# Shaping a minibinder against the sheet of THEM4

The surface covered here belongs to the acyl-coenzyme A thioesterase THEM4 from Alphaproteobacteria. Its β-strands and adjoining loops present hydrophobic side chains bordered by charged ones, and a 78-residue minibinder lies across them.

Target sequence: MALCRGCRVGDRSCRFGADLFNATSPEEGVAFVQCPADFDGGPEVAHGGWIAGVFDDVLGRFLTHRGVKSVTATLSVSFLMPVPVARPLVLRTRVLSREGRRITMAGALRLEDEHQDRATAEGVWVERRPDHFERHRAQMSADRPDTP

Starting binder: NEFDELIGARFIEVYRVEFRGRRHRLAIFQRGSEAIGFLKDLETGRSRIVTVPMRSPNEPARSLARRLLAQVEAELAR

The predicted pose of the binder on its target:
């Protein structure tokens, strides 16, 4: 799903999660996001694919900002109420549990001016071991040994 | 940068406010005994960070918002 081209406007950041991140603890965060007006799934309503994508992106970035490199294993999204396009939203993140390299996280998405969540998500991210990148890079080099 | 200003801060609340005739977003965070306001002009994208000491650990978010906006006004008047 090509929800965000982080470099489409030349600033290199993901538009729907770039405004603000914080970490008062290793377990909580917040992002301010907005669905593009033309990524609707009905008149003025955000496409469910955008909603799922923004949860995946923001929850993954929560871990990255805390130095945890991971991949998404599962993501479940509950669409509770319509989410308007082109409106400022708050996405709150929370770590639910950690079991070895598996990190279970939750997300909640609401309008900035409301308290009621319009969508929620829960998912599992798996931390990649440090040598995972080294093995991947070595395999890519072995696959193209004559690259200058 | 603004990311460094928020390291270790916990999100409290966000409000939409009209400030100097334009729509803004005021995001309020807590770090220790301080409240940090991240004020963003929603029409231009410009932002400002301000800080006030909290009066108590449970100071209501609306009280913090009022005090943070007053602090922005004071800084802009300089």
């Amino acid at each position: 799903m090509a929800l965000c081209r982080g470099c489409r406007v030349g600033d290199r950041s993901c538009r729907f999660g770039a405004d603000l991140f914080n970490a008062t603890s290793p377990e909580e965060g917040v992002a301010f996001v907005q669905c593009p007006a033309d990524f609707d799934g009905g008149p003025e309503v955000a496409h469910g694919g955008w909603i799922a994508g923004v949860f995946d992106d923001v929850l993954g970035r929560f871990l990255t900002h805390r130095g945890v490199k991971s991949v998404t294993a599962t993501l479940s999204v509950s669409f509770l109420m319509p989410v308007p396009v082109a409106r400022p939203l708050v996405l709150r993140t929370r770590v639910l549990s950690r079991e070895g390299r598996r990190i279970t996280m939750a997300g909640a998405l609401r309008l900035e001016d409301e308290h009621q969540d319009r969508a929620t998500a829960e998912g599992v991210w798996v931390e990649r071991r440090p040598d995972h990148f080294e093995r991947h890079r070595a395999q890519m080099s072995a696959d193209r040994p004559d690259t200058p | 940068n603004e990311f460094d200003e928020l390291i270790g801060a916990r999100f409290i609340e966000v409000y939409r406010v009209e400030f100097r005739g334009r729509r803004h977003r005021l995001a309020i965070f807590q770090r220790g005994s301080e409240a940090i306001g991240f004020l963003k002009d929603l029409e231009t994208g410009r932002s400002r960070i301000v800080t006030v000491p909290m009066r108590s650990p449970n100071e209501p978010a609306r009280s913090l918002a009022r005090r943070l906006l007053a602090q922005v006004e004071a800084e802009l008047a300089r």

Every structure and outcome below is a computed view of the interface, not a laboratory measurement.

Target residues are always labeled as such; all others belong to the binder. At the start, Phe11, Val14, Ala27 and Phe29 cover a patch formed by target Val30, Phe32 and Val90, with salt bridges around it. Each variant is made from, and compared with, the best design so far, called the parent.

## The strands over the hydrophobic patch

In this binder, Ile7 to Arg with Glu13 to Asp is predicted to boost binding. Arg7 grazes target Ala23 and Thr24, where isoleucine has no lasting contact. The shorter Asp13 keeps the salt bridge to target Arg110 and adds a hydrogen bond to target His115, while Leu6 and Phe29 gain contact with target Phe21. Either mutation may be responsible, and both enter the parent.

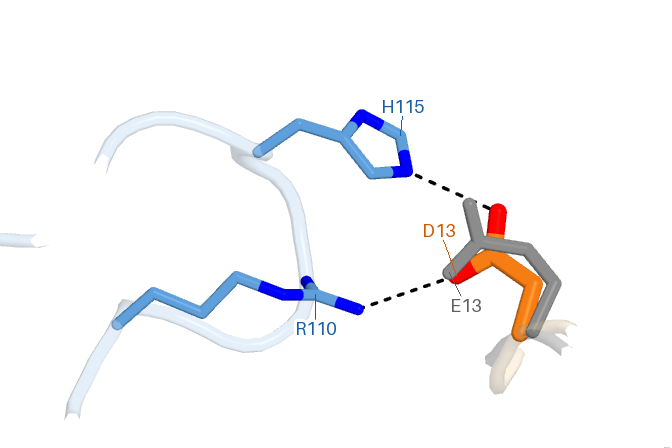
Glu13 to Asp beside target Arg110 and His115, with the old side chain gray, the new one orange and target residues blue. In every panel, a dashed line is a polar contact in that particular model; the text follows the consensus of the predictions, so the two can differ.

Val14 to Gly with Lys40 to Tyr greatly weakens predicted binding. In the parent, Val14 rests against target Phe32 and Glu112, and Lys40 pairs with target Asp19. The variant cannot be placed reliably, plausibly because it gives up both packing and a charge pair.

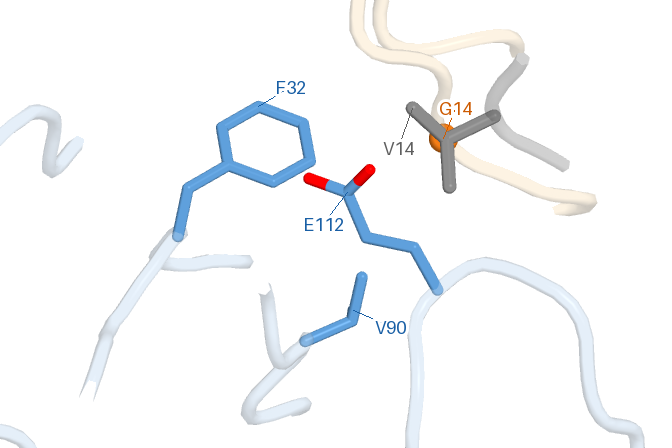
Val14 to Gly beside target Phe32, Val90 and Glu112.

Arg7 to Gln, Asp13 to Ala, Ala27 to Leu and Phe38 to Lys, when placed in the parent, shift modelled binding sharply for the worse. No dependable complex emerges. Alanine cannot pair with target Arg110, leucine may crowd target Phe32, and lysine replaces a ring lying against target Phe21, but these effects cannot be separated.

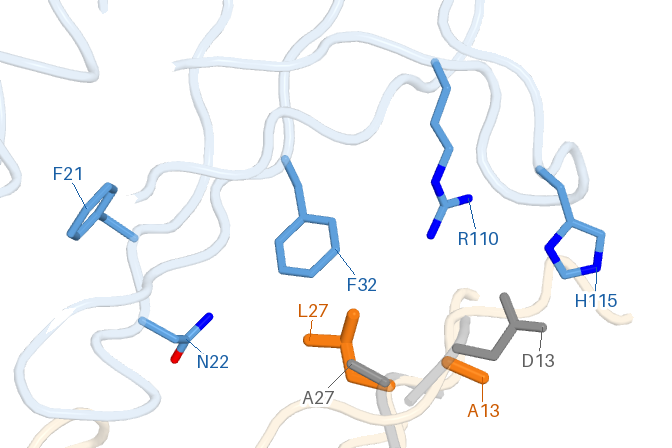
Ala27 to Leu and Asp13 to Ala, with target Phe21, Phe32, Arg110 and His115.

Given Phe11 to Met and Val14 to Thr, the variant is expected to fall far short of the parent. Its position on the target is uncertain. Both mutations look mild, yet trading a flat ring for a flexible chain and a methyl for a hydroxyl may spoil the fit over the hydrophobic patch.

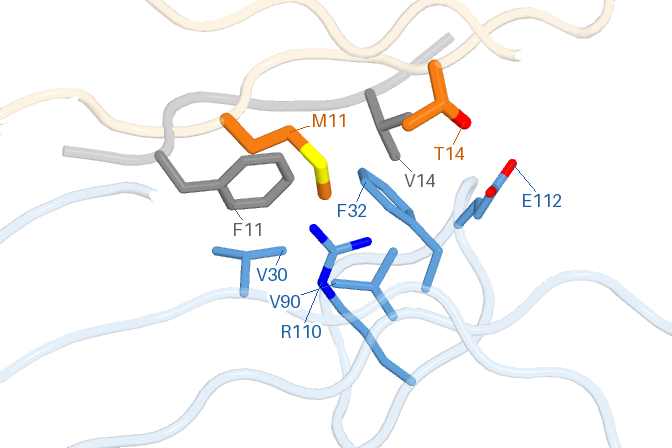
Phe11 to Met and Val14 to Thr over target Val30, Phe32 and Val90.

## The loop, helix and polar rim

For Ala9 to Tyr with Arg25 to Phe, the prediction is much worse binding. The parent's Ala9 makes a backbone hydrogen bond with target Thr24, while Arg25 lies against target Phe32 and pairs with target Asp19. Added bulk in the loop or the missing charge could explain why no clear binding mode appears.

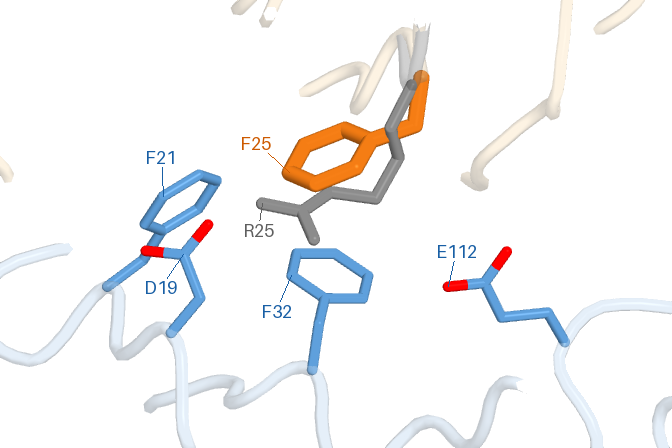
Arg25 to Phe, overlaid on the parent's pose, near target Asp19, Phe32 and Glu112.

In this binder, Arg7 to Asn with Ala9 to Val greatly reduces predicted binding. The backbone bond to target Thr24 survives and Asn7 still skims target Ala23, but Phe11 loses target Val90. These modest changes do not fully explain the drop; the branched valine may strain the loop.

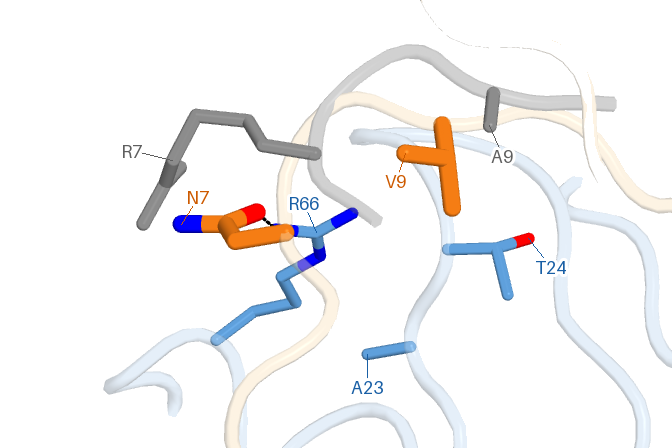
Ala9 to Val and Arg7 to Asn near target Ala23, Thr24 and Arg66.

Phe3 to Ala with Arg10 to His leaves computed binding about unchanged. The helix loses the ring that covers target Leu20 and Phe21, while His10 turns a glancing contact with target Glu28 into a hydrogen bond. Either the effects cancel or neither matters much, and the parent stays.

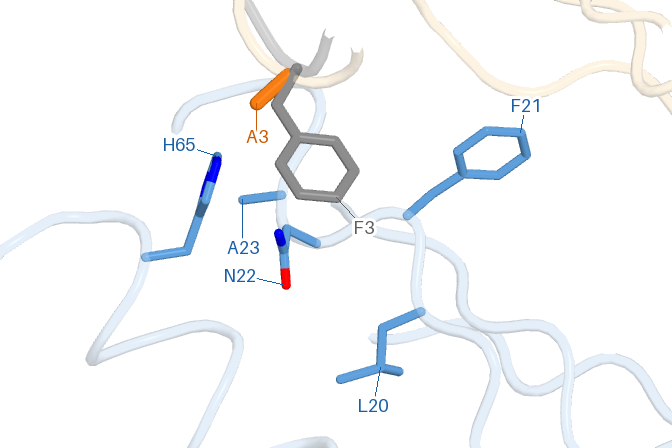
Phe3 to Ala beside target Leu20, Phe21 and His65.

Asp13 to Glu and Arg16 to Met, placed in the parent, shift predicted binding unfavorably. Glu13 holds target Arg110 but loses the bond to target His115. Met16 gives up arginine's packing against target Pro88 and its salt bridge to target Glu112. Arg25 now pairs with that glutamate, apparently without making up the difference.

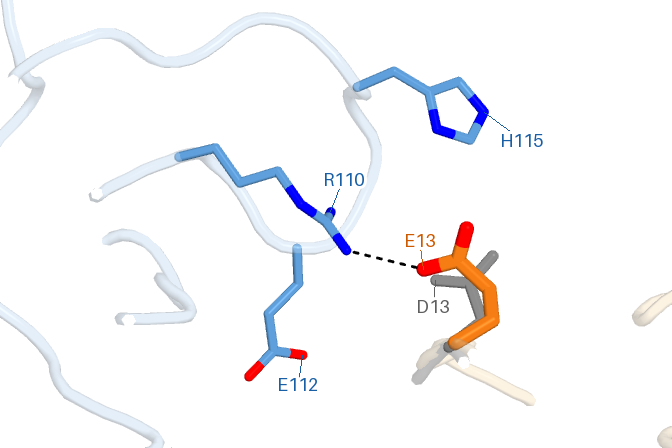
Asp13 to Glu beside target Arg110, Glu112 and His115.

Given Phe3 to Asn and Phe19 to Ala, the variant is expected to surpass the parent. Position 3 exchanges packing against target Leu20 and Phe21 for a light touch on target Asn22 and Ala23, and position 19 has no stable contact before or after. The contacts do not explain the gain. Both mutations are carried forward.

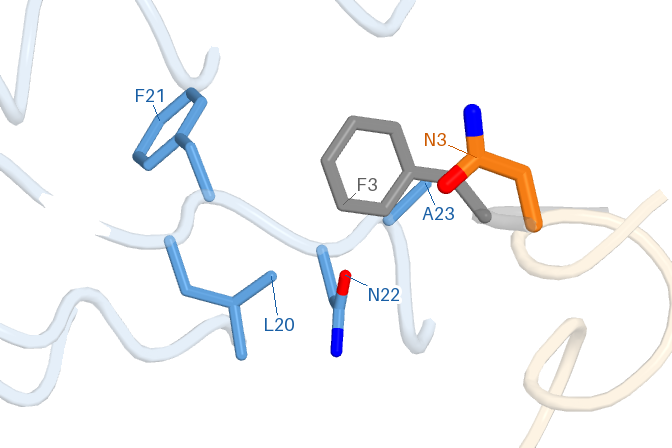
Phe3 to Asn beside target Leu20, Phe21, Asn22 and Ala23.

## The first strand and its neighbors

For Gly8 to Ala, Phe11 to Gln, Val14 to Arg and Ala27 to Leu, the computed verdict is far worse. The binder finds no convincing placement. Polar side chains at 11 and 14 probably suit the hydrophobic patch poorly, though disturbing Gly8, whose backbone bonds to target Thr24, or enlarging Ala27 could also contribute.

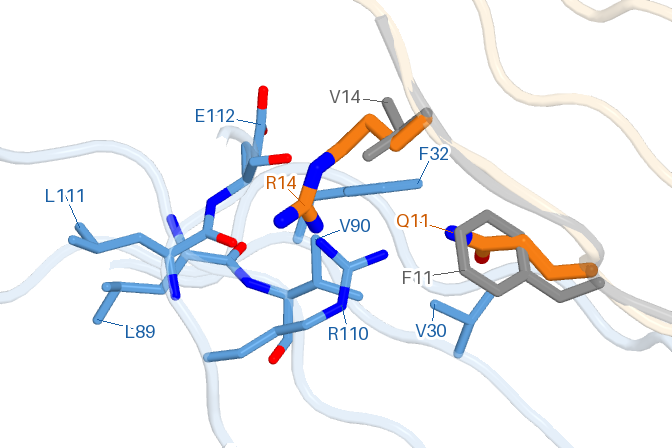
Phe11 to Gln and Val14 to Arg, overlaid on the parent's pose, near target Val30, Phe32, Val90 and Glu112.

In this binder, Asp13 to Thr with Val14 to Asp is predicted to reduce binding severely. The bound arrangement is unresolved, but threonine lacks the charge that pairs with target Arg110, and Asp14 would bring an acid against target Phe32 and the like-charged target Glu112.

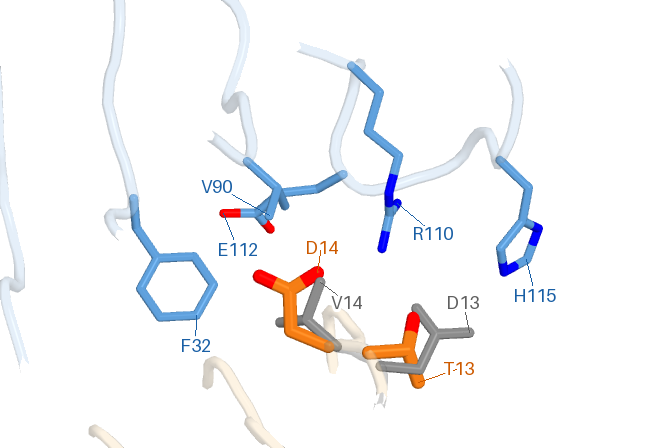
Val14 to Asp and Asp13 to Thr, overlaid on the parent's pose, near target Phe32, Arg110 and Glu112.

Together, Leu6 to Val, Ala9 to His, Asp13 to Glu and Arg25 to Ser greatly weaken modelled binding. Again there is no trustworthy complex. Serine is probably too short to replace arginine against target Asp19 and Phe32, but the other mutations also alter contacting residues, including Leu6 at target Asn22.

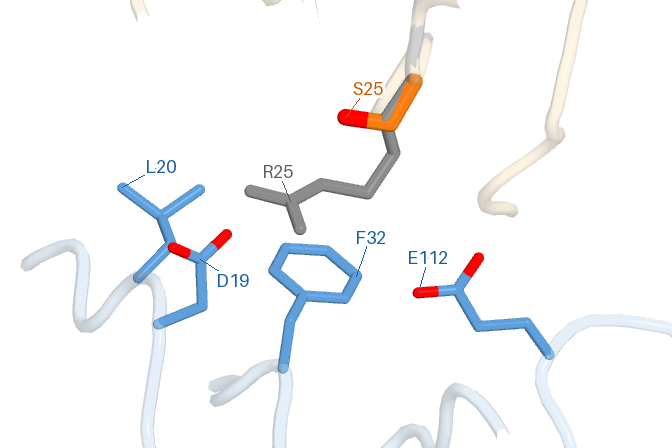
Arg25 to Ser, overlaid on the parent's pose, near target Asp19 and Phe32.

## Around target Asp19, Phe21 and Thr24

Asn1 to Asp, His24 to Tyr, Phe38 to Ala and Ser47 to Tyr, placed in the parent, shift predicted binding favorably. Unlike serine, Tyr47 reaches the target, hydrogen bonding to target Asp19 and lying against target Phe21. Position 38 moves from target Leu20 to target Phe21, and its smaller side chain may make room for the tyrosine. Positions 1 and 24 form no lasting contacts. Elsewhere, Arg25 gains packing against target Glu112 and Arg10 loses a salt bridge to target Glu28. All four mutations join the parent.

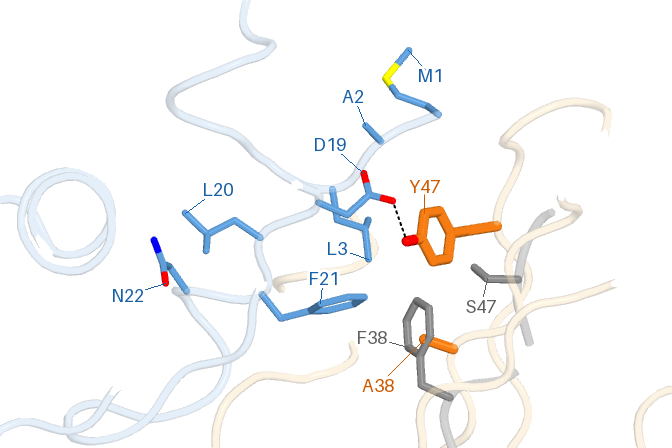
Ser47 to Tyr and Phe38 to Ala near target Asp19, Leu20 and Phe21.

Given Glu2 to Arg and Ala9 to Ser, the variant is expected to bind better than the parent. Whereas Glu2 has no steady partner, Arg2 forms a salt bridge with target Asp19 and leans on target Phe21. Ser9 preserves the backbone bond to target Thr24. The charge reversal is a plausible cause, although it is not tested alone, and both mutations are kept.

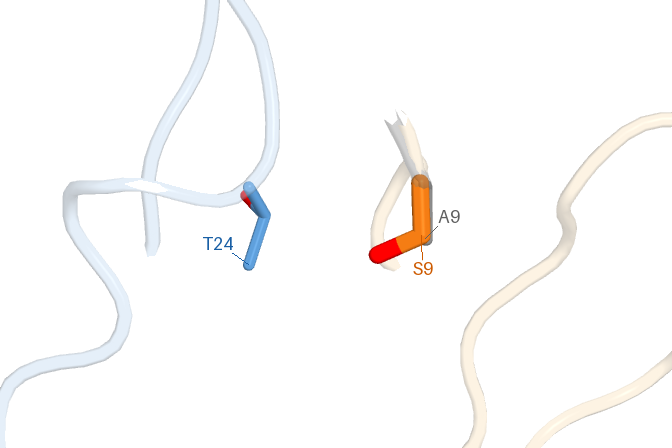
Ala9 to Ser beside target Thr24.

For Gly8 to Tyr with Val14 to Trp, the prediction is far weaker binding. No reliable docking results. Glycine may permit the backbone shape that meets target Thr24, and tryptophan, though hydrophobic, may be too large for valine's place beside target Phe32.

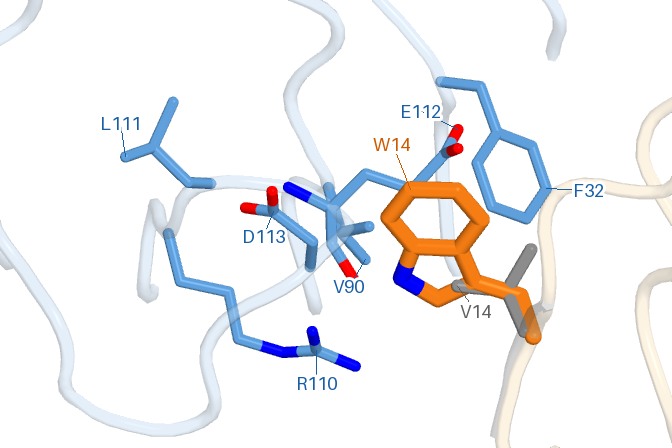
Val14 to Trp, overlaid on the parent's pose, near target Phe32, Val90 and Glu112.

## The charged borders of the patch

In this binder, Asp13 to Gly with Tyr47 to Ser reduces predicted binding. Neither new residue engages the target, so their links to target Arg110 and His115 on one side, and target Asp19 and Phe21 on the other, disappear. Arg25 also slips off target Glu112.

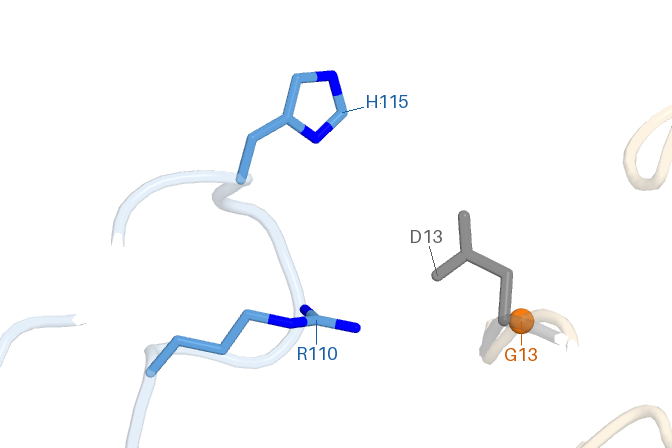
Asp13 to Gly beside target Arg110 and His115.

Arg10 to Tyr with Tyr47 to Phe weakens computed binding. Tyr10 keeps contact with target Glu28 and adds target Ser25, but carries no complementary charge. Phe47 retains target Phe21 and loses target Asp19, suggesting that the tyrosine hydroxyl is useful, though either mutation could account for the decline.

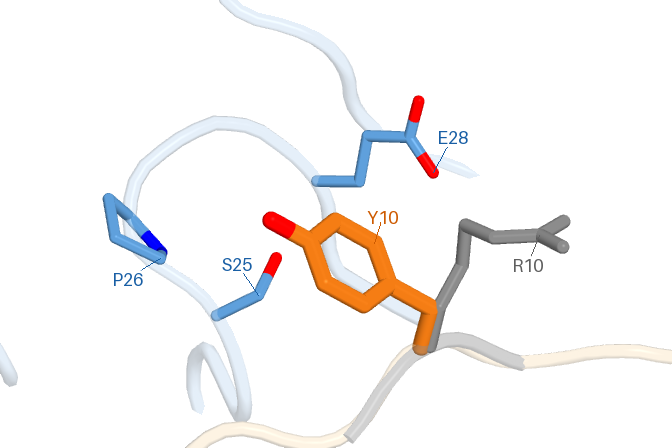
Arg10 to Tyr beside target Ser25, Pro26 and Glu28.

Arg16 to Ala and Arg25 to Ala, placed in the parent, shift expected binding steeply downward. The variant has no well-defined position. The parent's arginines pair with target Glu112 and Asp19 and rest on target Pro88 and Phe32, so truncating them probably costs both attraction and packing.

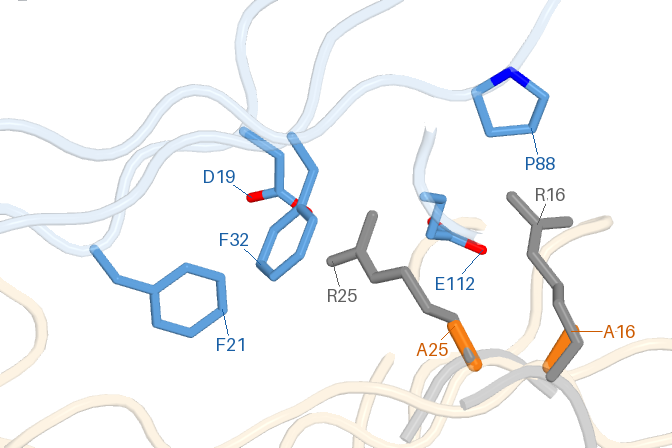
Arg25 to Ala and Arg16 to Ala, overlaid on the parent's pose, near target Asp19, Phe32, Pro88 and Glu112.

Given Arg16 to His and Phe29 to Val, the variant is expected to fall far below the parent. His16 still meets target Pro88, but a hydrogen bond replaces the salt bridge to target Glu112. The smaller Val29 keeps target Phe21 while losing target Thr24 and Val30. Arg25 and Tyr47 also lose packing, which suggests a wider loosening.

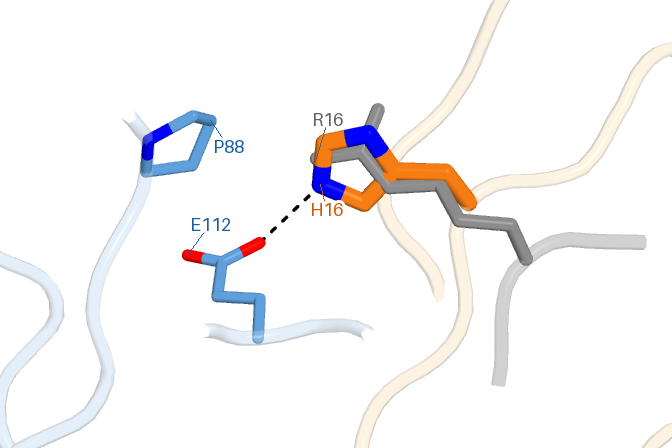
Arg16 to His beside target Pro88 and Glu112.

## The whole interface

The best design overall is the variant that introduces Arg2 and Ser9. Its interface is modelled with confidence, and it is predicted to bind far better than the start.

Final binder: DRNDELRGSRFIDVYRVEARGRRYRLAIFQRGSEAIGALKDLETGRYRIVTVPMRSPNEPARSLARRLLAQVEAELAR

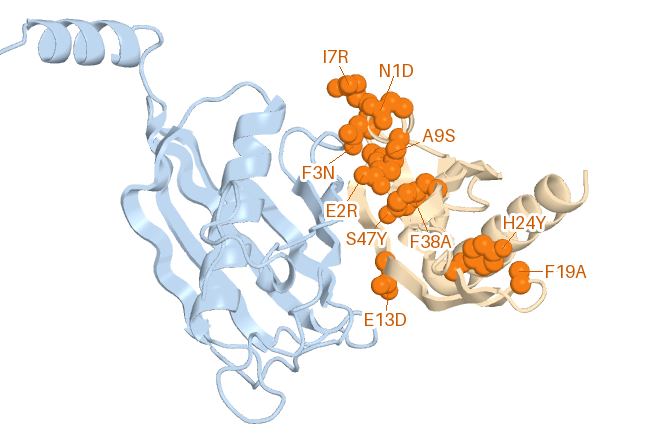
The final complex, with the target pale blue, the binder pale orange and side chains that differ from the start as orange spheres.

The predictions favor a closely fitted hydrophobic center: aromatic Phe11 and Phe29, compact Val14 and small Ala27 over target Val30, Phe32 and Val90. Around it, they favor complementary charges, with the short acid Asp13 at target Arg110 and His115, Arg16 at target Glu112, and Arg2, Arg25 and Lys40 at target Asp19. Tyr47 offers a ring to target Phe21 and a hydroxyl to target Asp19, while small residues at 8 and 9 bond through their backbones to target Thr24.

Because mutations always come in groups here, individual preferences remain inferences. The predictions nevertheless argue against replacing Phe11 or Val14, putting bulky side chains at 8, 9 or 27, shrinking Phe29, or removing the charges at 13, 16 and 25.